Fitting a minibinder to ACC deaminase

The surface covered here belongs to 1-aminocyclopropane-1-carboxylate (ACC) deaminase from Burkholderia, possibly just one domain of it. A helix near the chain's end and nearby loops present hydrophobic side chains bordered by charged and polar ones. A 92-residue minibinder meets them with its strands and connecting loops.

Target sequence: MPSCDETAAARWWQPPSSPTLVCIVGDDTLPAACCGALANRLAGVPQVALLSCAEPARLHALWLDARERMPAEAAQVERALGRLSRDVRLLLWSQQPASLDWVGGVHGHQTFVVRHCPLTCDETELRRAADAALTLLRSAMRLRIDAEY

Starting binder: GRVSISDPNATPQDFGDNLVALVFKEPPSESDLDETIDVEYENDDGETQYATVRYRLRDGRVVGITARDADGRPIRARAAITAPRLLAIDFN

Here is the predicted structure of the unmutated complex.
């Protein structure tokens, strides 16, 4: 079975690659079309990855239990976040971003939040999320440039 | 510095606010590079600018960068490898 239906707990809409510096983490509080629409908008920007988590509060509980031995859904989220280098910044995109706060602690990624998360996937809200990711990306690149000078 | 053939492995991307990235198809960390490229970028006023940039890399680090505007005048440029295949250039 090449398809992974059990991967619904964590889904890549734009997978990370070596130039990736920012990963947006969305969840199922967003309208259903949001992640796909944002991925289309961010196509061609490999510096930004996009991951969604289903039921982040439930996954948090499973992840805590999995510190002993791991349910498959928690392992999926841990492995997904493990693809990110440690200096990648997470940008939480959710109507309830506090439910996602734990993802930064899984591998030690710094986290940030998109303010005013959308009730719809209109152009204004997609632009706001994309602009937040690009602002964070510029900041990450400048920090690294500054460190060399 | 030597002028080198432009690296076909590097694609410029404009992020506005004087910031450009070069995304490499293969990591540049294993060889010395001395390349010259032409880029268009937006400054902090949103105006399109043009620069010819020469960058030199050694052991995966920037060891030199110079830039000139469309009139040939020197302009400020700072750069760093910010991820394995990503060279960021800041013109501010």
């Amino acid at each position: 079975m090449p398809s992974c239906d059990e991967t619904a707990a964590a889904r890549w809409w734009q997978p990370p690659s070596s130039p990736t510096l920012v990963c947006i983490v969305g969840d199922d509080t967003l309208p259903a079309a949001c992640c796909g629409a944002l991925a289309n908008r961010l196509a061609g920007v490999p510096q930004v990855a996009l991951l969604s988590c289903a039921e982040p509060a439930r996954l948090h509980a499973l992840w805590l239990d999995a510190r002993e031995r791991m349910p498959a859904e928690a392992a999926q989220v841990e492995r997904a976040l493990g693809r990110l280098s440690r200096d990648v910044r997470l940008l939480l995109w959710s109507q309830q971003p506090a439910s996602l706060d734990w993802v930064g602690g899984v591998h030690g990624h710094q986290t940030f939040v998109v303010r005013h998360c959308p009730l719809t996937c209109d152009e204004t809200e997609l632009r706001r999320a994309a602009d937040a990711a690009l602002t964070l990306l510029r900041s990450a690149m400048r920090l690294r440039i500054d460190a060399e000078y | 510095g030597r002028v080198s053939i432009s690296d076909p492995n590097a694609t410029p991307q404009d992020f506005g606010d004087n910031l450009v990235a070069l995304v490499f198809k293969e990591p540049p960390s294993e060889s010395d590079l001395d390349e010259t490229i032409d880029v268009e970028y937006e400054n902090d006023d949103g105006e399109t600018q043009y620069a010819t940039v020469r960058y030199r890399l050694r052991d995966g680090r920037v060891v030199g960068i110079t830039a000139r505007d469309a009139d040939g005048r020197p302009i400020r440029a700072r750069a760093a490898i910010t991820a394995p295949r990503l060279l960021a250039i800041d013109f501010n």

Every structure and binding outcome below comes from computation rather than experiment. At each step, a script makes swaps in the template, the best binder so far. Swaps are discarded unless the variant becomes the new template.

Step 1. S29L and R85N change two binder loops. Ser29 has no lasting target contact, while Arg85 hydrogen-bonds to the target's Ser18 and rests against Pro19. Predicted change in binding: essentially none. Leu29 finds no steady partner either. Asn85 keeps the hydrogen bond but loses Pro19, and binder residues 82 to 84 shed some packing, apparently at little net cost.

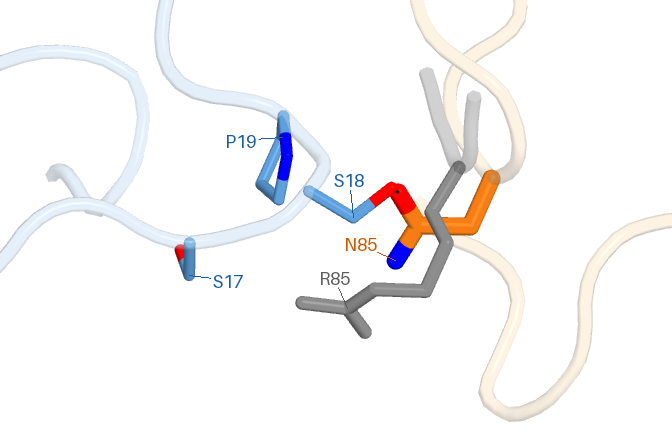
R85N beside target Ser17, Ser18 and Pro19, with the old side chain gray, the new one orange and target residues blue. The close-ups each come from a single predicted structure, whose polar contacts are dashed; the discussion ignores those that don't recur across predictions.

Step 2. Q13L replaces a strand glutamine that hydrogen-bonds to target Gln47 and the Gly44 backbone. R78K replaces a strand arginine lying against target Ile145 and Tyr149 and salt-bridged to Asp146. In this variant, predicted recognition of the target is poorer than in the template. Lys78 preserves those contacts, whereas Leu13 only grazes the target. The lost hydrogen bonds are the likelier cause, though neither swap is tested alone.

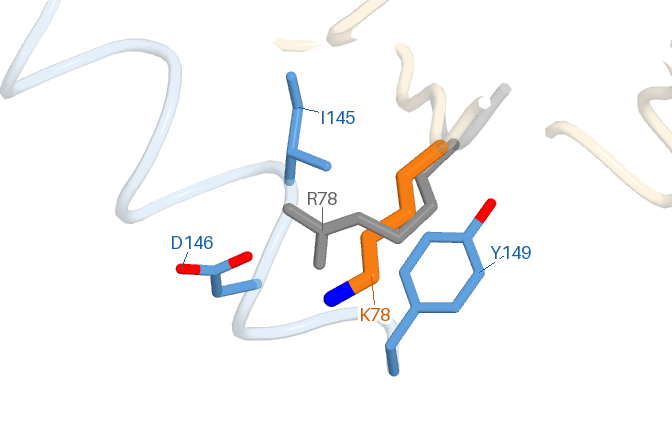
R78K with target Ile145, Asp146 and Tyr149.

Step 3. F15M and I65V alter two strands. Phe15 nestles among target Val45, Gln47, Leu134, Leu137, Arg138 and Met141, while Ile65 just brushes Tyr149. My read of the prediction: probably no real difference in affinity. Met15 retains packing on Leu137 and Met141 and a backbone hydrogen bond to Arg138, which may be enough. Val65 stays peripheral, and binder Leu86 loses contact with target Leu21.

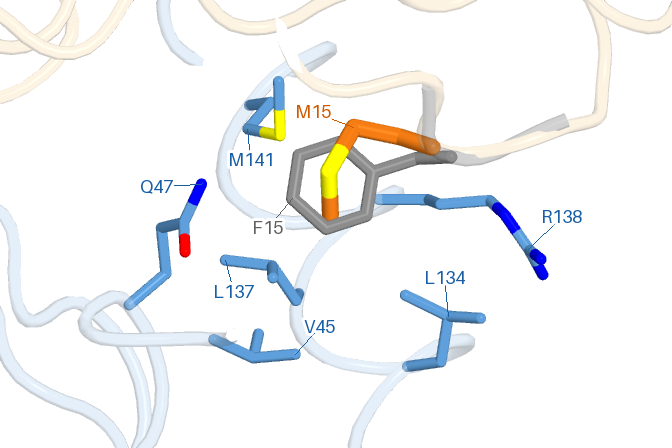
F15M among target Val45, Gln47, Leu134, Leu137, Arg138 and Met141.

Step 4. R85T replaces the loop arginine that touches target Ser18 and Pro19. Predicted change in binding: an increase, making this the new template. Thr85 gives up Pro19 but both hydrogen-bonds to Ser18 and packs against it. A short hydroxyl-bearing side chain plausibly fits this loop more snugly, even though binder Phe15 loses packing on target Arg138, and Ala80 on Glu148.

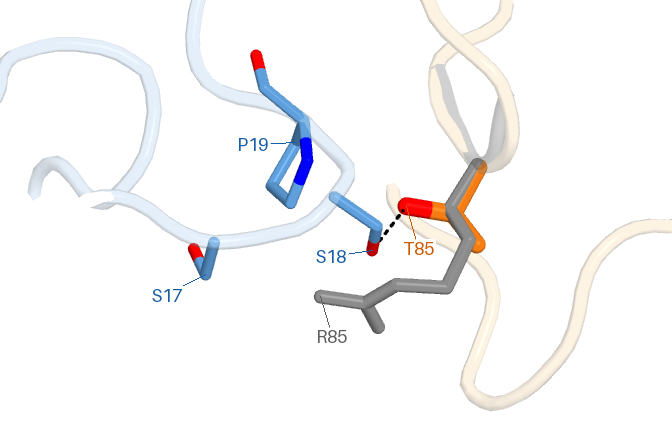
R85T beside target Ser17, Ser18 and Pro19.

Step 5. L19K replaces a strand leucine resting on target Arg138, and P84T a loop proline resting on Ser18. In this variant, modelled recognition is far poorer than in the template. Lys19 lies against Arg138, Met141 and Arg142, binder Asp17 loses its salt bridge and backbone hydrogen bond to Arg142, and Thr84 scarcely reaches Ser18. A positive charge between arginines and a loosened loop could both contribute.

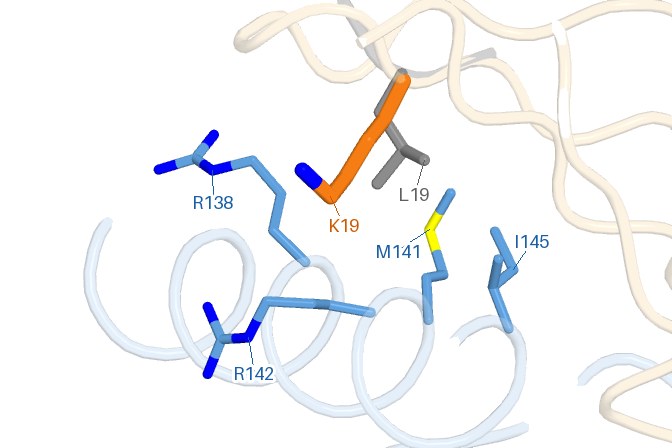
L19K near target Arg138, Met141, Arg142 and Ile145.

Step 6. F15M, now alone, removes the ring that touches target Val45, Gln47, Leu134, Leu137 and Met141. My read is that predicted affinity probably holds steady. Met15 again keeps Leu137, Met141 and the backbone bond to Arg138, so the ring's wider reach seems dispensable.

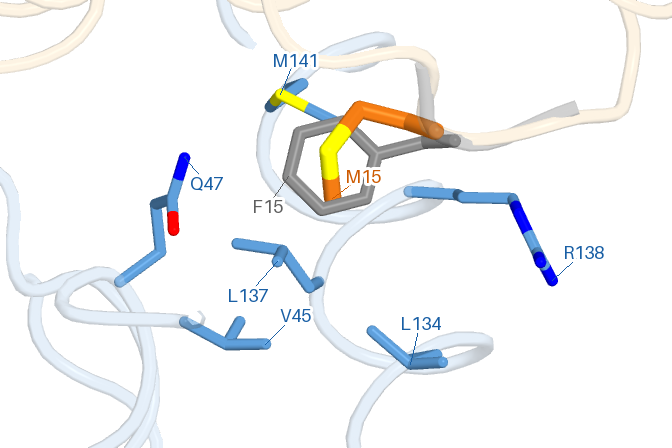
F15M facing target Leu137, Arg138, Met141 and their neighbors.

Step 7. Q13M and R78Q replace the glutamine bonded to target Gly44 and Gln47 and the arginine touching Ile145, Asp146 and Tyr149. Predicted change in binding: a decrease. Met13 packs against Gln47 without hydrogen bonds, and Gln78 keeps only Tyr149, its neutral amide unable to form a salt bridge. Either loss could be responsible.

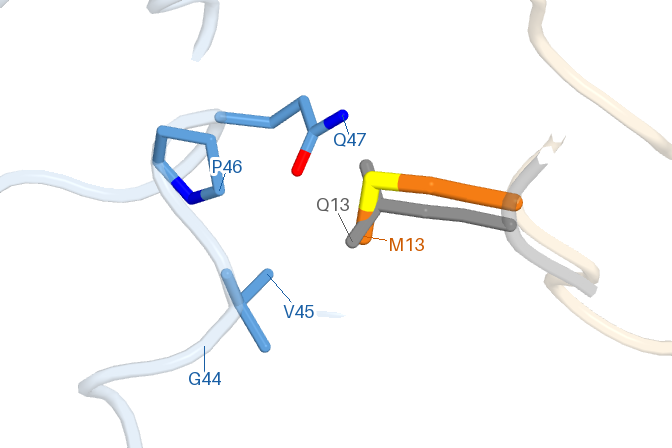
Q13M beside target Gly44, Val45, Pro46 and Gln47.

Step 8. A79Y enlarges a strand alanine whose backbone hydrogen-bonds to target Tyr149. In the A79Y variant, computed recognition is poorer than in the template. The bond survives, the new ring gains no packing partner on the target, and binder Phe15 regains contact with Arg138. These contacts leave the decline unexplained.

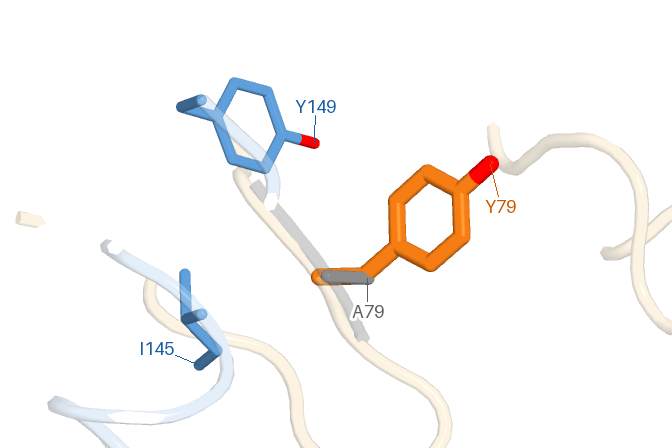
A79Y near target Ile145 and Tyr149.

Step 9. D90V replaces a strand aspartate salt-bridged to target Arg142. Here the model suggests no real difference in affinity. Val90 packs against Ile145 instead, and binder Asp17 also loses its salt bridge to Arg142. The hydrophobic contact may compensate, or these bridges may be worth little.

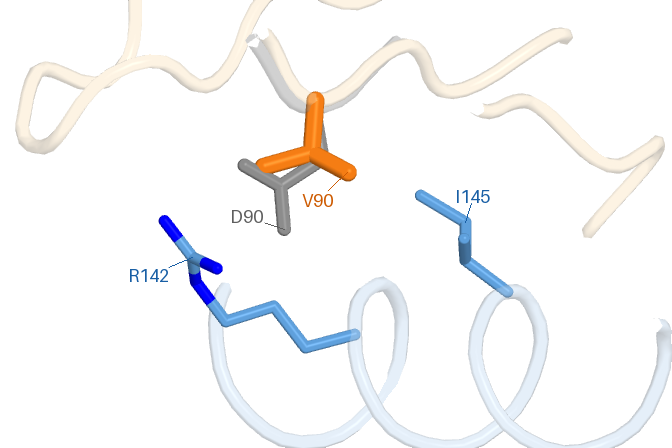
D90V with target Arg142 and Ile145.

Step 10. A77V enlarges a loop alanine that skims target Tyr149. Predicted change in binding: nothing appreciable. Val77 remains just as marginal, which probably explains the tolerance, although binder Pro84 loses its packing on Ser18.

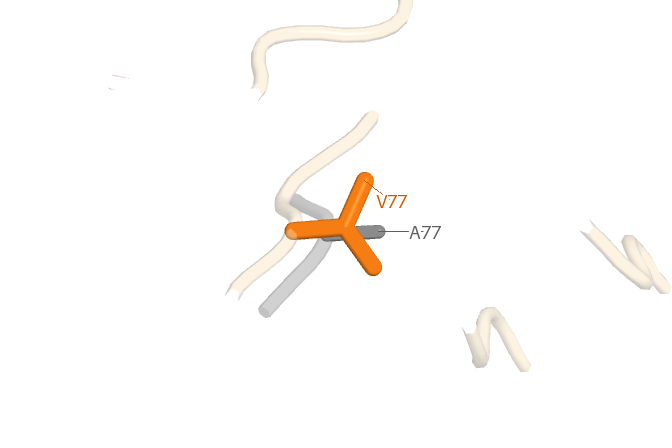
A77V, with no target residue close enough to draw.

Step 11. F15I replaces the ring beside target Leu137 and Met141, and Q49M a strand glutamine with no stable target contact. In this variant, predicted recognition about equals the template's. Ile15 packs against Leu137, Arg138 and Met141 and keeps the backbone bond, while Met49 makes no lasting contact. A branched hydrophobic side chain apparently serves at position 15 too.

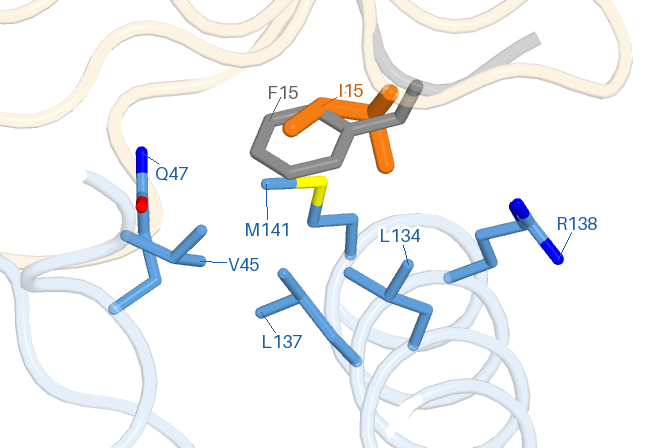
F15I facing target Leu137, Arg138, Met141 and their neighbors.

Step 12. G16D replaces a strand glycine that grazes target Arg138, and T85F the threonine bonded to Ser18. My read of the prediction: probably a loss in affinity. Asp16 forms no salt bridge with Arg138, and Phe85 touches Ser18 without a hydrogen bond. This pairing cannot show which swap matters.

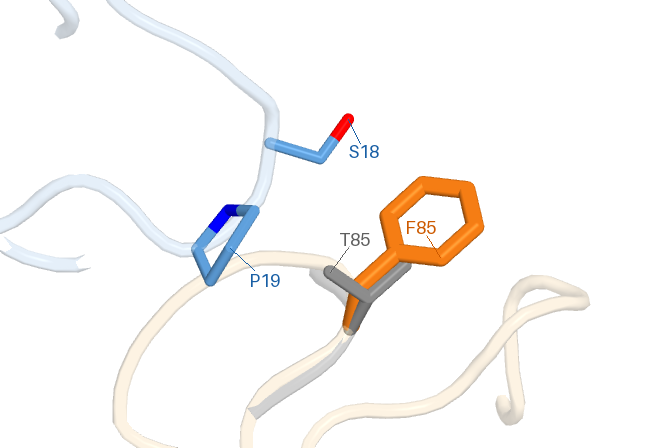
T85F beside target Ser18 and Pro19.

Step 13. F15I and T85M replace the ring by target Leu137 and Met141 and the threonine at Ser18. Predicted change in binding: about none. Ile15 repeats its earlier contacts, and binder Ala80 regains target Glu148. Met85 packs against Ser18 with no hydrogen bond, suggesting that this bond is not essential.

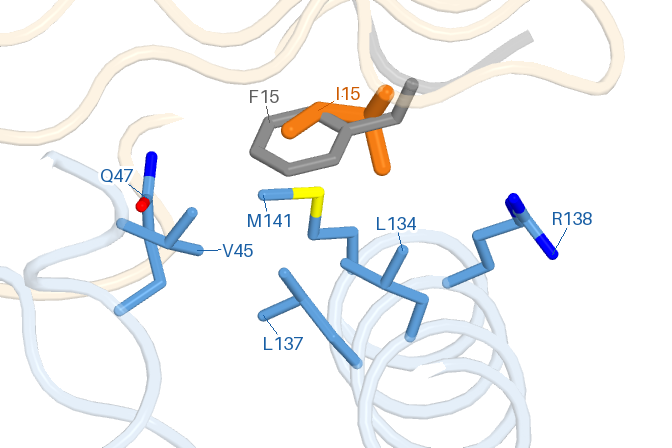
F15I with target Val45, Gln47, Leu134, Leu137, Arg138 and Met141.

Step 14. T85F alone replaces the threonine that packs against and bonds to target Ser18. In the T85F variant, modelled recognition is poorer than in the template. Phe85 keeps only the packing, and binder Val23 loses contact with target Pro19. This swap could therefore account for step 12. Since flexible methionine is tolerated without the bond, the rigid ring is the likelier problem.

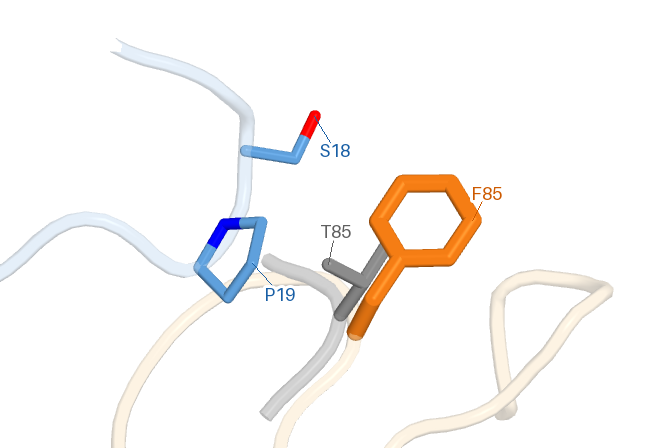
T85F next to target Ser18 and Pro19.

Step 15. P84F replaces the loop proline lying against target Ser18. My read is a probable drop in predicted affinity. Phe84 hardly reaches Ser18, like Thr84 in step 5. Proline restricts the backbone and may hold this loop in a shape that meets the target.

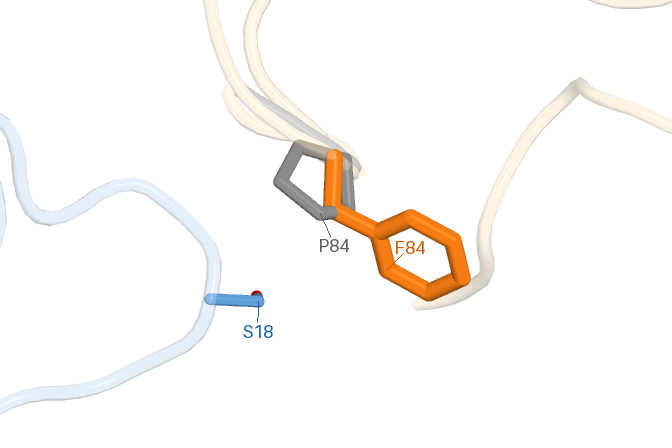
P84F near target Ser18.

Step 16. D17Y replaces a loop aspartate with a salt bridge and backbone hydrogen bond to target Arg142. T82V replaces a strand threonine lying against Met141 and Arg144. Predicted change in binding: an increase, so both swaps enter the template. Tyr17 keeps the backbone bond and trades the bridge for packing on Arg138, which binder Phe15 also regains. Val82 keeps threonine's partners. Tyrosine may suit arginine's long side chain, and valine the nonpolar Met141, but their contributions cannot be separated.

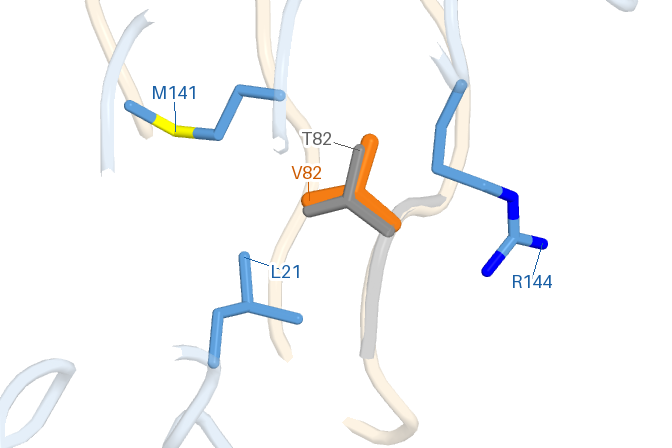
T82V with target Leu21, Met141 and Arg144.

Step 17. A80L and L86F enlarge two strand residues. Ala80 touches target Ile145 and Glu148, while Leu86 touches Pro19, Leu21 and Gln47. In this variant, predicted recognition is poorer than in the template. Leu80 adds Arg144 and Phe86 adds Met141, but binder Arg61 loses its salt bridge to Glu148, Val82 loses Met141, and Ala83 loses Leu21. The extra bulk probably displaces neighboring contacts, though either swap could be the cause.

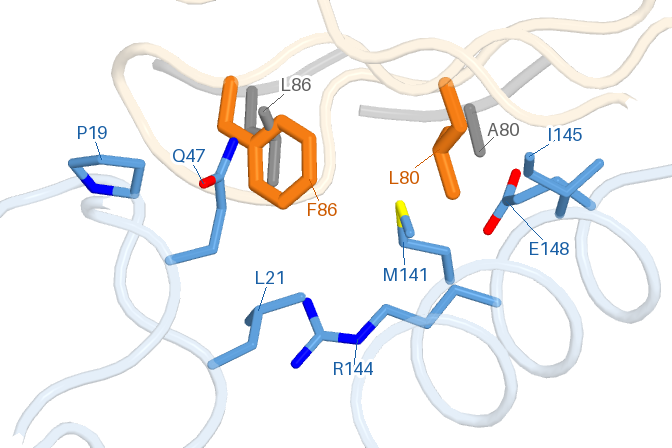
L86F and A80L among target Pro19, Leu21, Gln47, Met141, Arg144, Ile145 and Glu148.

The best design overall comes from step 16 and carries D17Y, T82V and R85T. It is predicted to bind far better than the starting binder, with a confidently modelled interface.

Final binder: GRVSISDPNATPQDFGYNLVALVFKEPPSESDLDETIDVEYENDDGETQYATVRYRLRDGRVVGITARDADGRPIRARAAIVAPTLLAIDFN

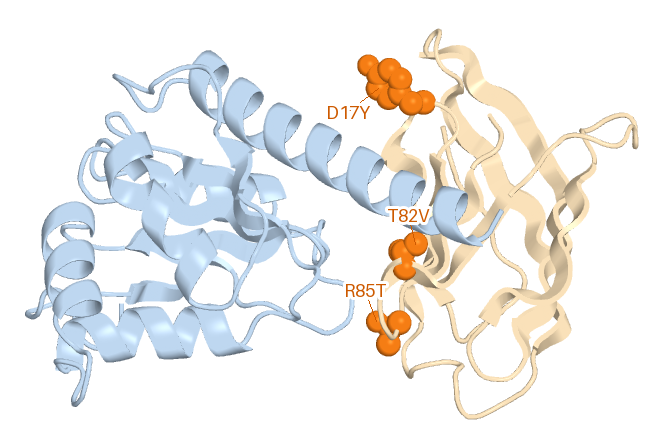
The final complex, with the target pale blue, the binder pale orange and side chains that differ from the start as orange spheres.

Along the target's helix, the predictions favor hydrophobic coverage of Leu137, Arg138, Met141 and Ile145. The binder supplies Phe15 (methionine or isoleucine also serves), Leu19, small alanines at 80 and 88, and Tyr17 together with Val82. Its salt bridge from Asp90 to target Arg142 appears replaceable.

At the edges, they favor keeping binder Gln13 for hydrogen bonds to target Gly44 and Gln47, and Arg78 for its positive charge beside Asp146, though these positions were only changed together. Around target Ser18, Pro19 and Leu21, the preferred binder residues are Ala83, Pro84, compact Thr85 and Leu86.

The predictions argue against the aromatic rings tried at binder positions 79, 84 and 85. With less certainty, because the swaps came in pairs, they also disfavor lysine at 19 and extra bulk at 80 and 86.